Ranked variants of an antibody Fv against a Clostridium YokE-like PH domain-containing protein

The target was a YokE-like PH domain-containing protein from Clostridium.

Target sequence: MLTKVEKLLEISKKGFESNEEIVHYIYGAYEKVFNGKSTLRTGILIATNKKIRFCSKRFFTVFNDVVEYEDLYNVELSQEKFGDKVFIHCKKQSCSMRFVEDQNLIKFVDFIKENKGKRKQQLKD

Starting Fv, with each chain numbered sequentially: VH: QVQLVQSGAEVKKPGASVKVSCKAFGYTFTFHNIHWVRQAPGQGLEWVGWIRPKTGGANYAQKFQGRVTMTRDTSISTAYMELSRLRSDDTAVYYCARMIAADLSFDIWGQGTMVTVSS VL: DIQMTQSPSSVSASVGDRVTIACRASESIYDLLNWYQQRPGKAPQLLIYAADELESGVPSRFSGSGSGTDFTLTINSLQPEDFATYYCQQAWGEPVTFGGGTKLEIK

Predicted structure:
Amino acid sequence: MLTKVEKLLEISKKGFESNEEIVHYIYGAYEKVFNGKSTLRTGILIATNKKIRFCSKRFFTVFNDVVEYEDLYNVELSQEKFGDKVFIHCKKQSCSMRFVEDQNLIKFVDFIKENKGKRKQQLKD
Amino acid sequence: QVQLVQSGAEVKKPGASVKVSCKAFGYTFTFHNIHWVRQAPGQGLEWVGWIRPKTGGANYAQKFQGRVTMTRDTSISTAYMELSRLRSDDTAVYYCARMIAADLSFDIWGQGTMVTVSS
Amino acid sequence: DIQMTQSPSSVSASVGDRVTIACRASESIYDLLNWYQQRPGKAPQLLIYAADELESGVPSRFSGSGSGTDFTLTINSLQPEDFATYYCQQAWGEPVTFGGGTKLEIK
Repeated sequence: MLTKVEKLLEISKKGFESNEEIVHYIYGAYEKVFNGKSTLRTGILIATNKKIRFCSKRFFTVFNDVVEYEDLYNVELSQEKFGDKVFIHCKKQSCSMRFVEDQNLIKFVDFIKENKGKRKQQLKD
Repeated sequence: QVQLVQSGAEVKKPGASVKVSCKAFGYTFTFHNIHWVRQAPGQGLEWVGWIRPKTGGANYAQKFQGRVTMTRDTSISTAYMELSRLRSDDTAVYYCARMIAADLSFDIWGQGTMVTVSS
Repeated sequence: DIQMTQSPSSVSASVGDRVTIACRASESIYDLLNWYQQRPGKAPQLLIYAADELESGVPSRFSGSGSGTDFTLTINSLQPEDFATYYCQQAWGEPVTFGGGTKLEIK
């Protein structure tokens, strides 16, 4: 039986580009603020060799979102009440993962810092 | 076989203190927060507070601020809740529960510790 | 504080019935709503997390739905072992709060 994380990884892989592979992932609550209103969805945030992808599924609805490394200029890790928060600073629209409890969180953040601002032709296959 | 095992029932007089233990088995104790929830006889569930085992940091519901202390000993994977200046309306079953931060759920509960406060 | 209002406070039903329990939050908690079953004399057990996800080992006759402020727990084809009290819970806002409970009695 597949875990919720494993199911979400399989769903997200269906939309991957050629030679796109998972490098790191974290599970938590994905938050975006748009026009002063917050949306929040529990799911998986995936750092691939090509981009950052978010995937969640609620009942019949799959939600996917993408953050291009070119659009990302900073990432911050902070501690909140019930877990850690990763804030992703983007030129167009910033986002965060909240309530993260993952031993690989530092590796996830370090990988994103290493690739921030890179254009598609600068990303390794 | 993830479980939380609590210390046994306590009978206390008003004004005394009680310390309840909660020992974790089958997972890495420092990876998940421990919450304490109580239930008076015939009543619903009431949140008391929580502790972060990794750091020892704790926060308490306003009702219990100044009377409750939550601690842990990571060497034996055990969380503690101490409630002081007990009164009869503190009579309840006290549960510890593990929180899964991503969905803010309590997936594993201890068996409960009955604390009876009577003159 | 985010208040959690459950209805009904009690319900009596027969084996095989479909039962629906409602939970309303005083402000949006998104999909961060959890359901627990508590059998008499036992600790609560997680049934459903994130509004509609079944915890491992929970029978498929249990289902959850809703988002924002309005949530439901549904039991299809009620069984004798489903006699218990059911609670909803949120921790999006501190303090953590629970609904007042719904006691399910089997006729």

All structures and binding outcomes described here were predicted by computer rather than measured.

Round 1 tested heavy W50Y in CDR-H2, which ranked about the same as the starting design. The tryptophan had rested against target K81 and F82. The tyrosine kept the F82 contact and hydrogen-bonded to the K81 backbone, suggesting that either aromatic ring could serve beside this loop. Elsewhere, heavy A102 gained contact with target G28, and light E53 lost its salt bridge to target K4. The starting design remained the current lead.

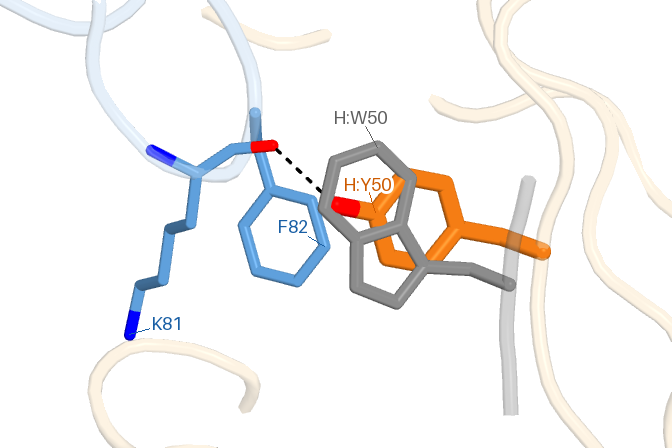
Heavy W50Y beside target K81 and F82, with the old side chain in gray, the new one in orange and target residues in blue. Each close-up shows one of several predicted models, with close polar atoms joined by dashes; some don't hold up in repeat predictions, and the text doesn't count them.

Round 2 combined heavy F31T in CDR-H1 with light D31E in CDR-L1, and the ranking was essentially unchanged. The threonine gave up the phenylalanine's packing against target Q103 and only grazed target E101. The longer glutamate turned marginal contacts into a salt bridge with target R58 and a hydrogen bond to the target T42 backbone. The loss and gain may have offset each other, and neither mutation was kept.

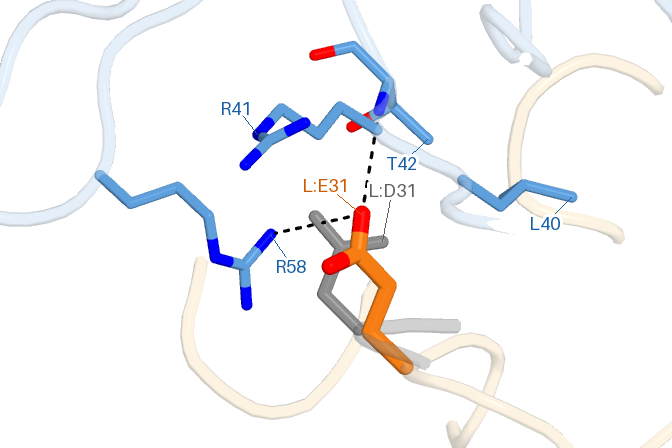
Light D31E with target L40, R41, T42 and R58.

In round 3, heavy W50L together with heavy A102V in CDR-H3 ranked far worse. The variant could not be placed reliably on the target, so only the earlier contacts offered clues. The alanine had lain against target Y27 while its backbone hydrogen-bonded to that of target F99, a close approach that may leave no room for a branched valine. The leucine also removed the aromatic ring beside target K81 and F82. Either change could have been responsible, and both were discarded.

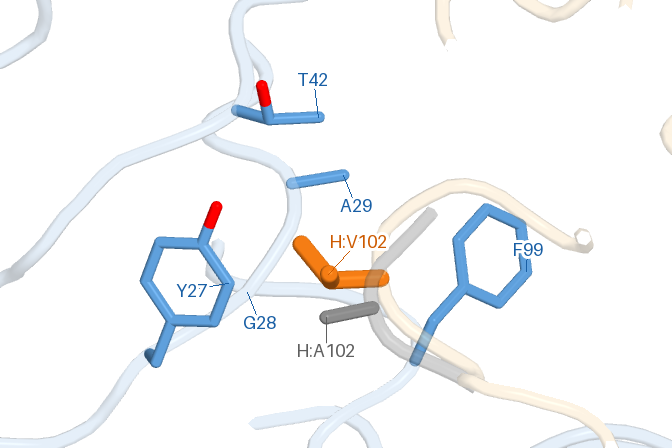
Heavy A102V with target Y27, G28, A29, T42 and F99.

Round 4 introduced the framework mutation light Y49F, which ranked level with the current lead. The tyrosine had only brushed target K4, whereas the phenylalanine packed against it. Neither the hydroxyl nor the closer contact appeared to matter much, and the tyrosine was retained.

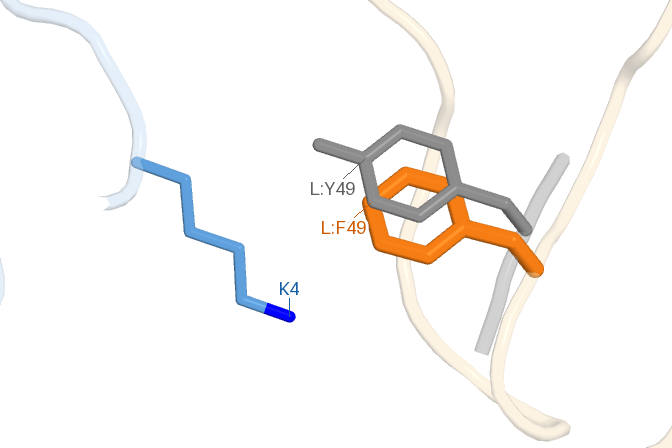
Light Y49F beside target K4.

In round 5, heavy F31L ranked better and became the current lead. Both side chains lay against target Q103. Heavy A102 gained contact with target G28, while heavy H32 and the heavy A101 backbone lost their hydrogen bonds to target E101. An aliphatic side chain may fit this target loop more comfortably than a ring, although the contacts alone did not explain the improvement.

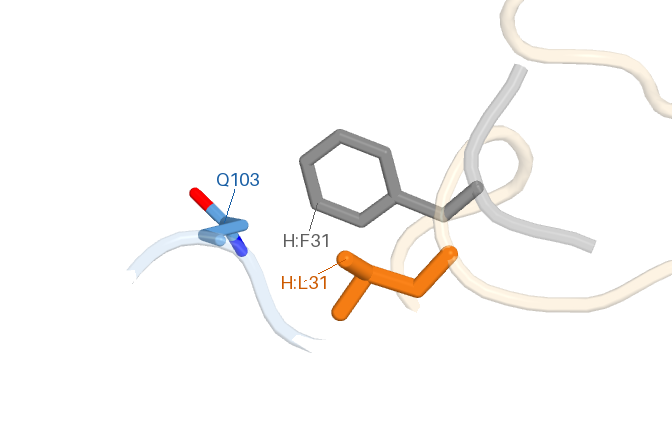
Heavy F31L beside target Q103.

Round 6 paired heavy A102L with light D31E and ranked far worse, leaving the current lead in place. No dependable binding arrangement was predicted. Beforehand, the alanine had fitted against target Y27 and G28, and the aspartate had formed a salt bridge with target R58. Because light D31E had been tolerated in round 2, the leucine was the likelier cause, probably by crowding the target strand.

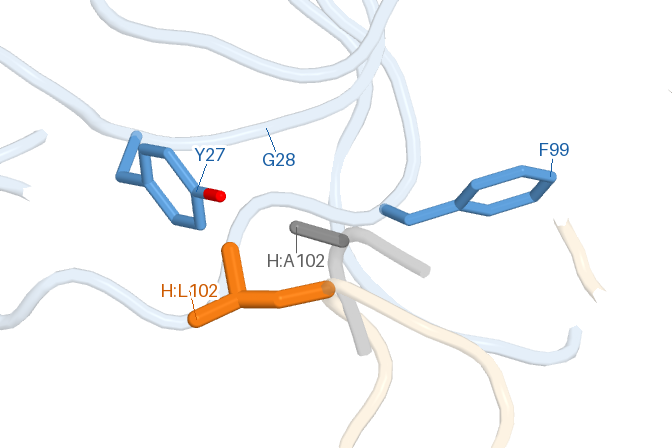
Heavy A102L with target Y27, G28 and F99.

Round 7 tested light Y49L with light D52N in CDR-L2, and the pair made little difference to the ranking. The leucine largely withdrew from target K4, which the tyrosine contacted in the current lead. The neutral asparagine lost the aspartate's salt bridge to target R58 and stayed only loosely near R58 and F59. Meanwhile, heavy L31 reached target E101 and D102, and heavy H32 regained its hydrogen bond to E101. The lost contacts were apparently dispensable or compensated, and the pair was not carried forward.

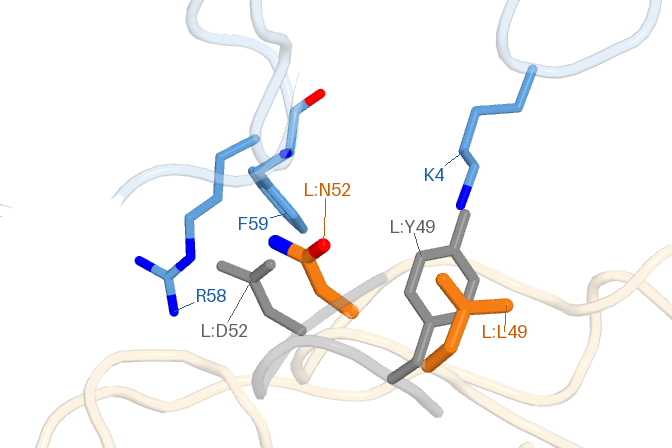
Light D52N and light Y49L with target K4, R58 and F59.

Heavy L31K and heavy A101I, combined in round 8, ranked far worse and were dropped. The predicted complex was too uncertain to assign new contacts. The CDR-H3 alanine had been tucked against target F99 and E101, where isoleucine may have been too bulky, while the lysine put a charge in place of a nonpolar contact with target Q103. The two effects could not be separated.

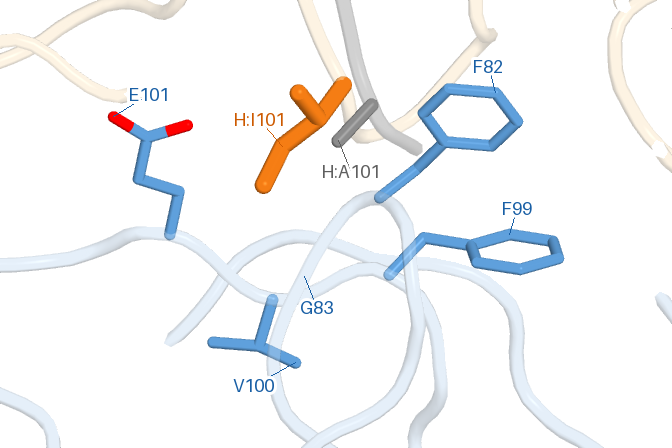
Heavy A101I with target F82, G83, F99, V100 and E101.

Round 9 brought together heavy T28H in CDR-H1 and light Y30M in CDR-L1, and the variant ranked worse. The threonine had made no lasting contact, and the histidine only skimmed target Q103. The methionine still met target L40, as the tyrosine had, and heavy L31 added a contact with target D102. A flat ring may cover L40 better than a flexible chain, but the contacts gave no clear reason for the decline. Neither mutation was retained.

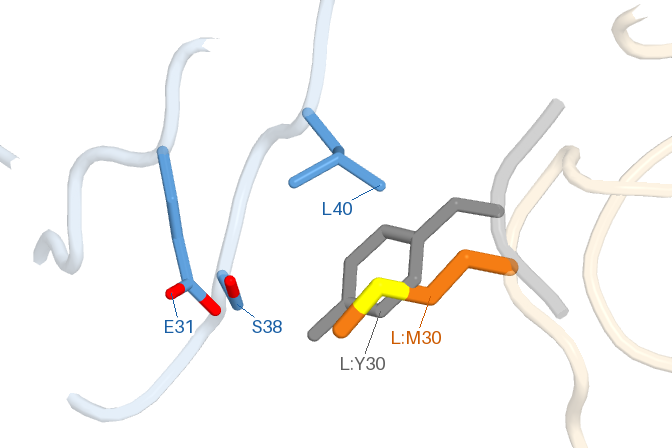
Light Y30M with target E31, S38 and L40.

In round 10, heavy L31H with heavy D103K in CDR-H3 ranked far worse and was set aside. The variant had no reliable placement on the target. The leucine had contacted target Q103, and the aspartate had sat at the edge of target Y27 and T42. Reversing the charge may have been unfavorable on a face that also presents target K4 and R58, although the more polar histidine could have contributed.

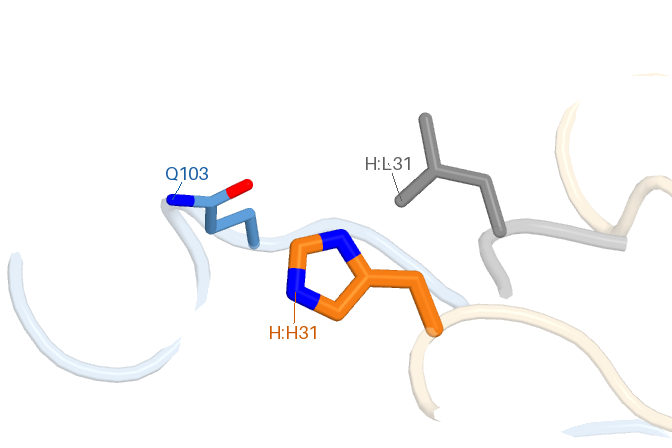
Heavy L31H beside target Q103.

Round 11 combined heavy L31F with heavy A101G and ranked worse. The phenylalanine kept the contact with target Q103, and heavy H32 recovered its hydrogen bond to target E101. Without the alanine's methyl group, packing against target F99 and E101 faded to glancing contact. That loss may have mattered, but undoing the round 5 mutation could also have accounted for the result. The current lead was unchanged.

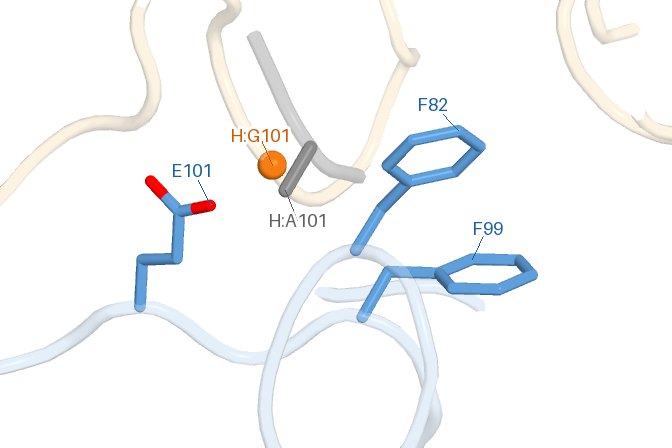
Heavy A101G with target F82, F99 and E101.

In round 12, heavy L31I with light W92L in CDR-L3 ranked far better, and both were carried forward. The isoleucine stayed against target Q103. The tryptophan had spanned target L40, R98 and F99, whereas the leucine kept only the F99 contact and the backbone hydrogen bond to target K81. Heavy H32 and the heavy A101 backbone regained hydrogen bonds to target E101, and the heavy A102 backbone formed one to target T42, although light D52 lost its salt bridge to target R58. Removing the bulky ring may have let CDR-H3 settle more closely, but neither mutation was tested alone.

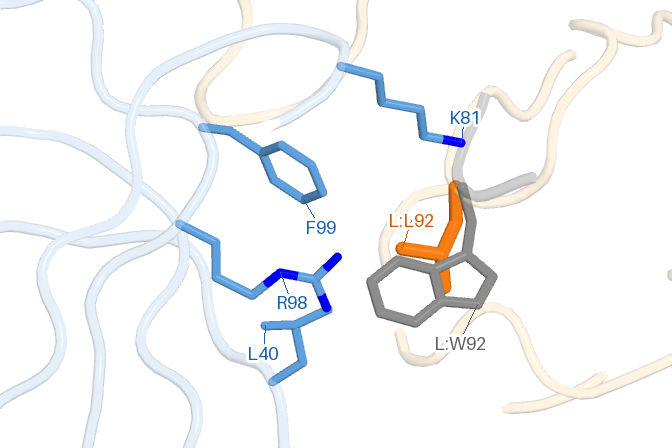
Light W92L with target L40, K81, R98 and F99.

Round 13 tested light Y30T with light L92E, which ranked far worse than the new lead. The threonine still reached target L40 but lost the tyrosine's contact with target T39. The glutamate made no persistent contact, giving up both the packing against target F99 and the backbone hydrogen bond to target K81. Light L32 gained contact with F99, and light E53 formed a salt bridge with target R58, but these apparently could not make up for the losses. Both mutations were discarded.

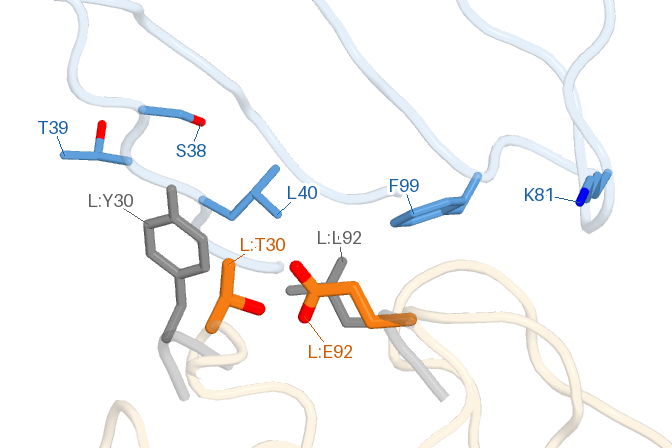
Light Y30T and light L92E with target S38, T39, L40, K81 and F99.

Round 14 paired heavy D103E with light E53Q in CDR-L2; the variant ranked better and became the current lead. The glutamate preserved the salt bridge that the aspartate by then made with target K4, and also packed against and hydrogen-bonded to target Y27, plausibly through its longer reach. The glutamine replaced faint contacts around target K57, R58 and F59 with a hydrogen bond to the K57 backbone. The backbones of heavy A102 and target F99 also paired again. Either mutation, or both, could have produced the gain.

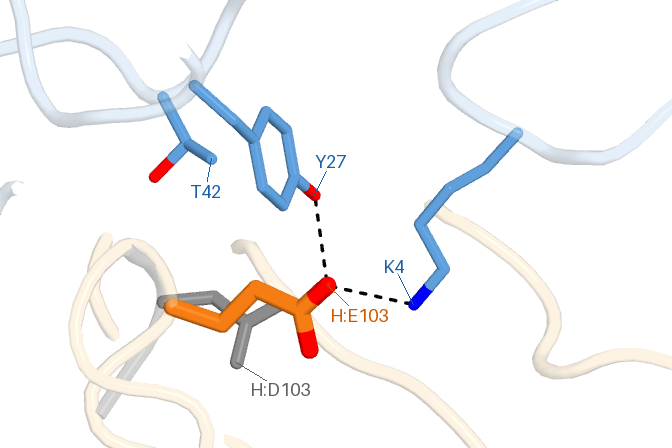
Heavy D103E with target K4, Y27 and T42.

In round 15, light L92E alone ranked about the same as the current lead. The leucine had contacted target L40 and F99 and made a backbone hydrogen bond to target K81, whereas the glutamate merely grazed L40, so the contacts did not explain the tolerance. The result pointed toward light Y30T, or the combination, as the cause of the drop in round 13, although the lead had changed in between. The leucine was kept.

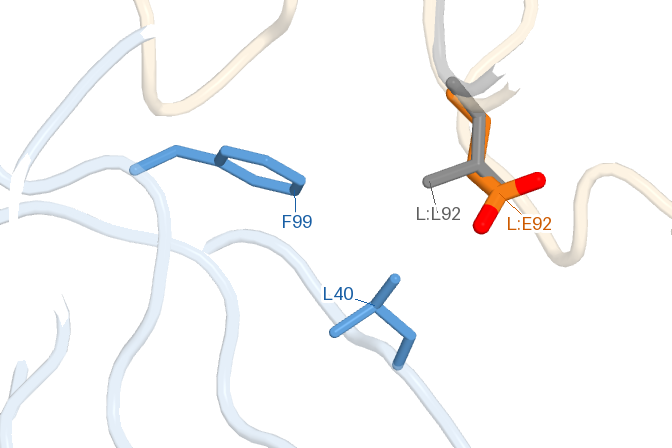
Light L92E with target L40 and F99.

The best design overall was the lead from round 14, which carried heavy F31I and D103E and light E53Q and W92L relative to the start. It ranked far better than the starting design in predicted binding, and its interface was modelled with confidence.

Final Fv: VH: QVQLVQSGAEVKKPGASVKVSCKAFGYTFTIHNIHWVRQAPGQGLEWVGWIRPKTGGANYAQKFQGRVTMTRDTSISTAYMELSRLRSDDTAVYYCARMIAAELSFDIWGQGTMVTVSS VL: DIQMTQSPSSVSASVGDRVTIACRASESIYDLLNWYQQRPGKAPQLLIYAADQLESGVPSRFSGSGSGTDFTLTINSLQPEDFATYYCQQALGEPVTFGGGTKLEIK

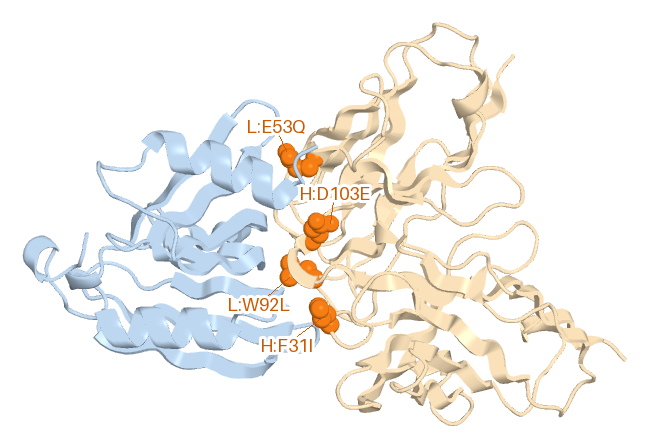
The whole final complex, with the target in pale blue, the binder in pale orange and side chains that differ from the start as orange spheres.

Taken together, the predictions favored a binder that laid CDR-H3 closely against target Y27, G28, F99 and E101. Alanines at heavy 101 and 102 appeared to suit this approach and its backbone hydrogen bonds. Heavy H35, W50, M99 and L104 surrounded target F82, with tyrosine an acceptable alternative at heavy 50, while heavy N33 and R52 hydrogen-bonded to the neighboring target backbone. Against target Q103, heavy 31 did best with leucine or isoleucine. Against target T39, L40 and F99, the best designs had tyrosine at light 30 and leucine rather than tryptophan at light 92, although the final design also tolerated glutamate there.

Around this core, the favored design met target K4 and R58 with acidic side chains, namely heavy E103 and light D31, D52 and E55, and offered light Q53 to the target K57 backbone. Light 49 and 52 tolerated the changes tried. The predictions argued against larger residues at heavy 101 or 102, a positive charge at heavy 103, and loss of the aromatic ring at heavy 50 or light 30, with the caveat that each of these was tested only alongside a second mutation.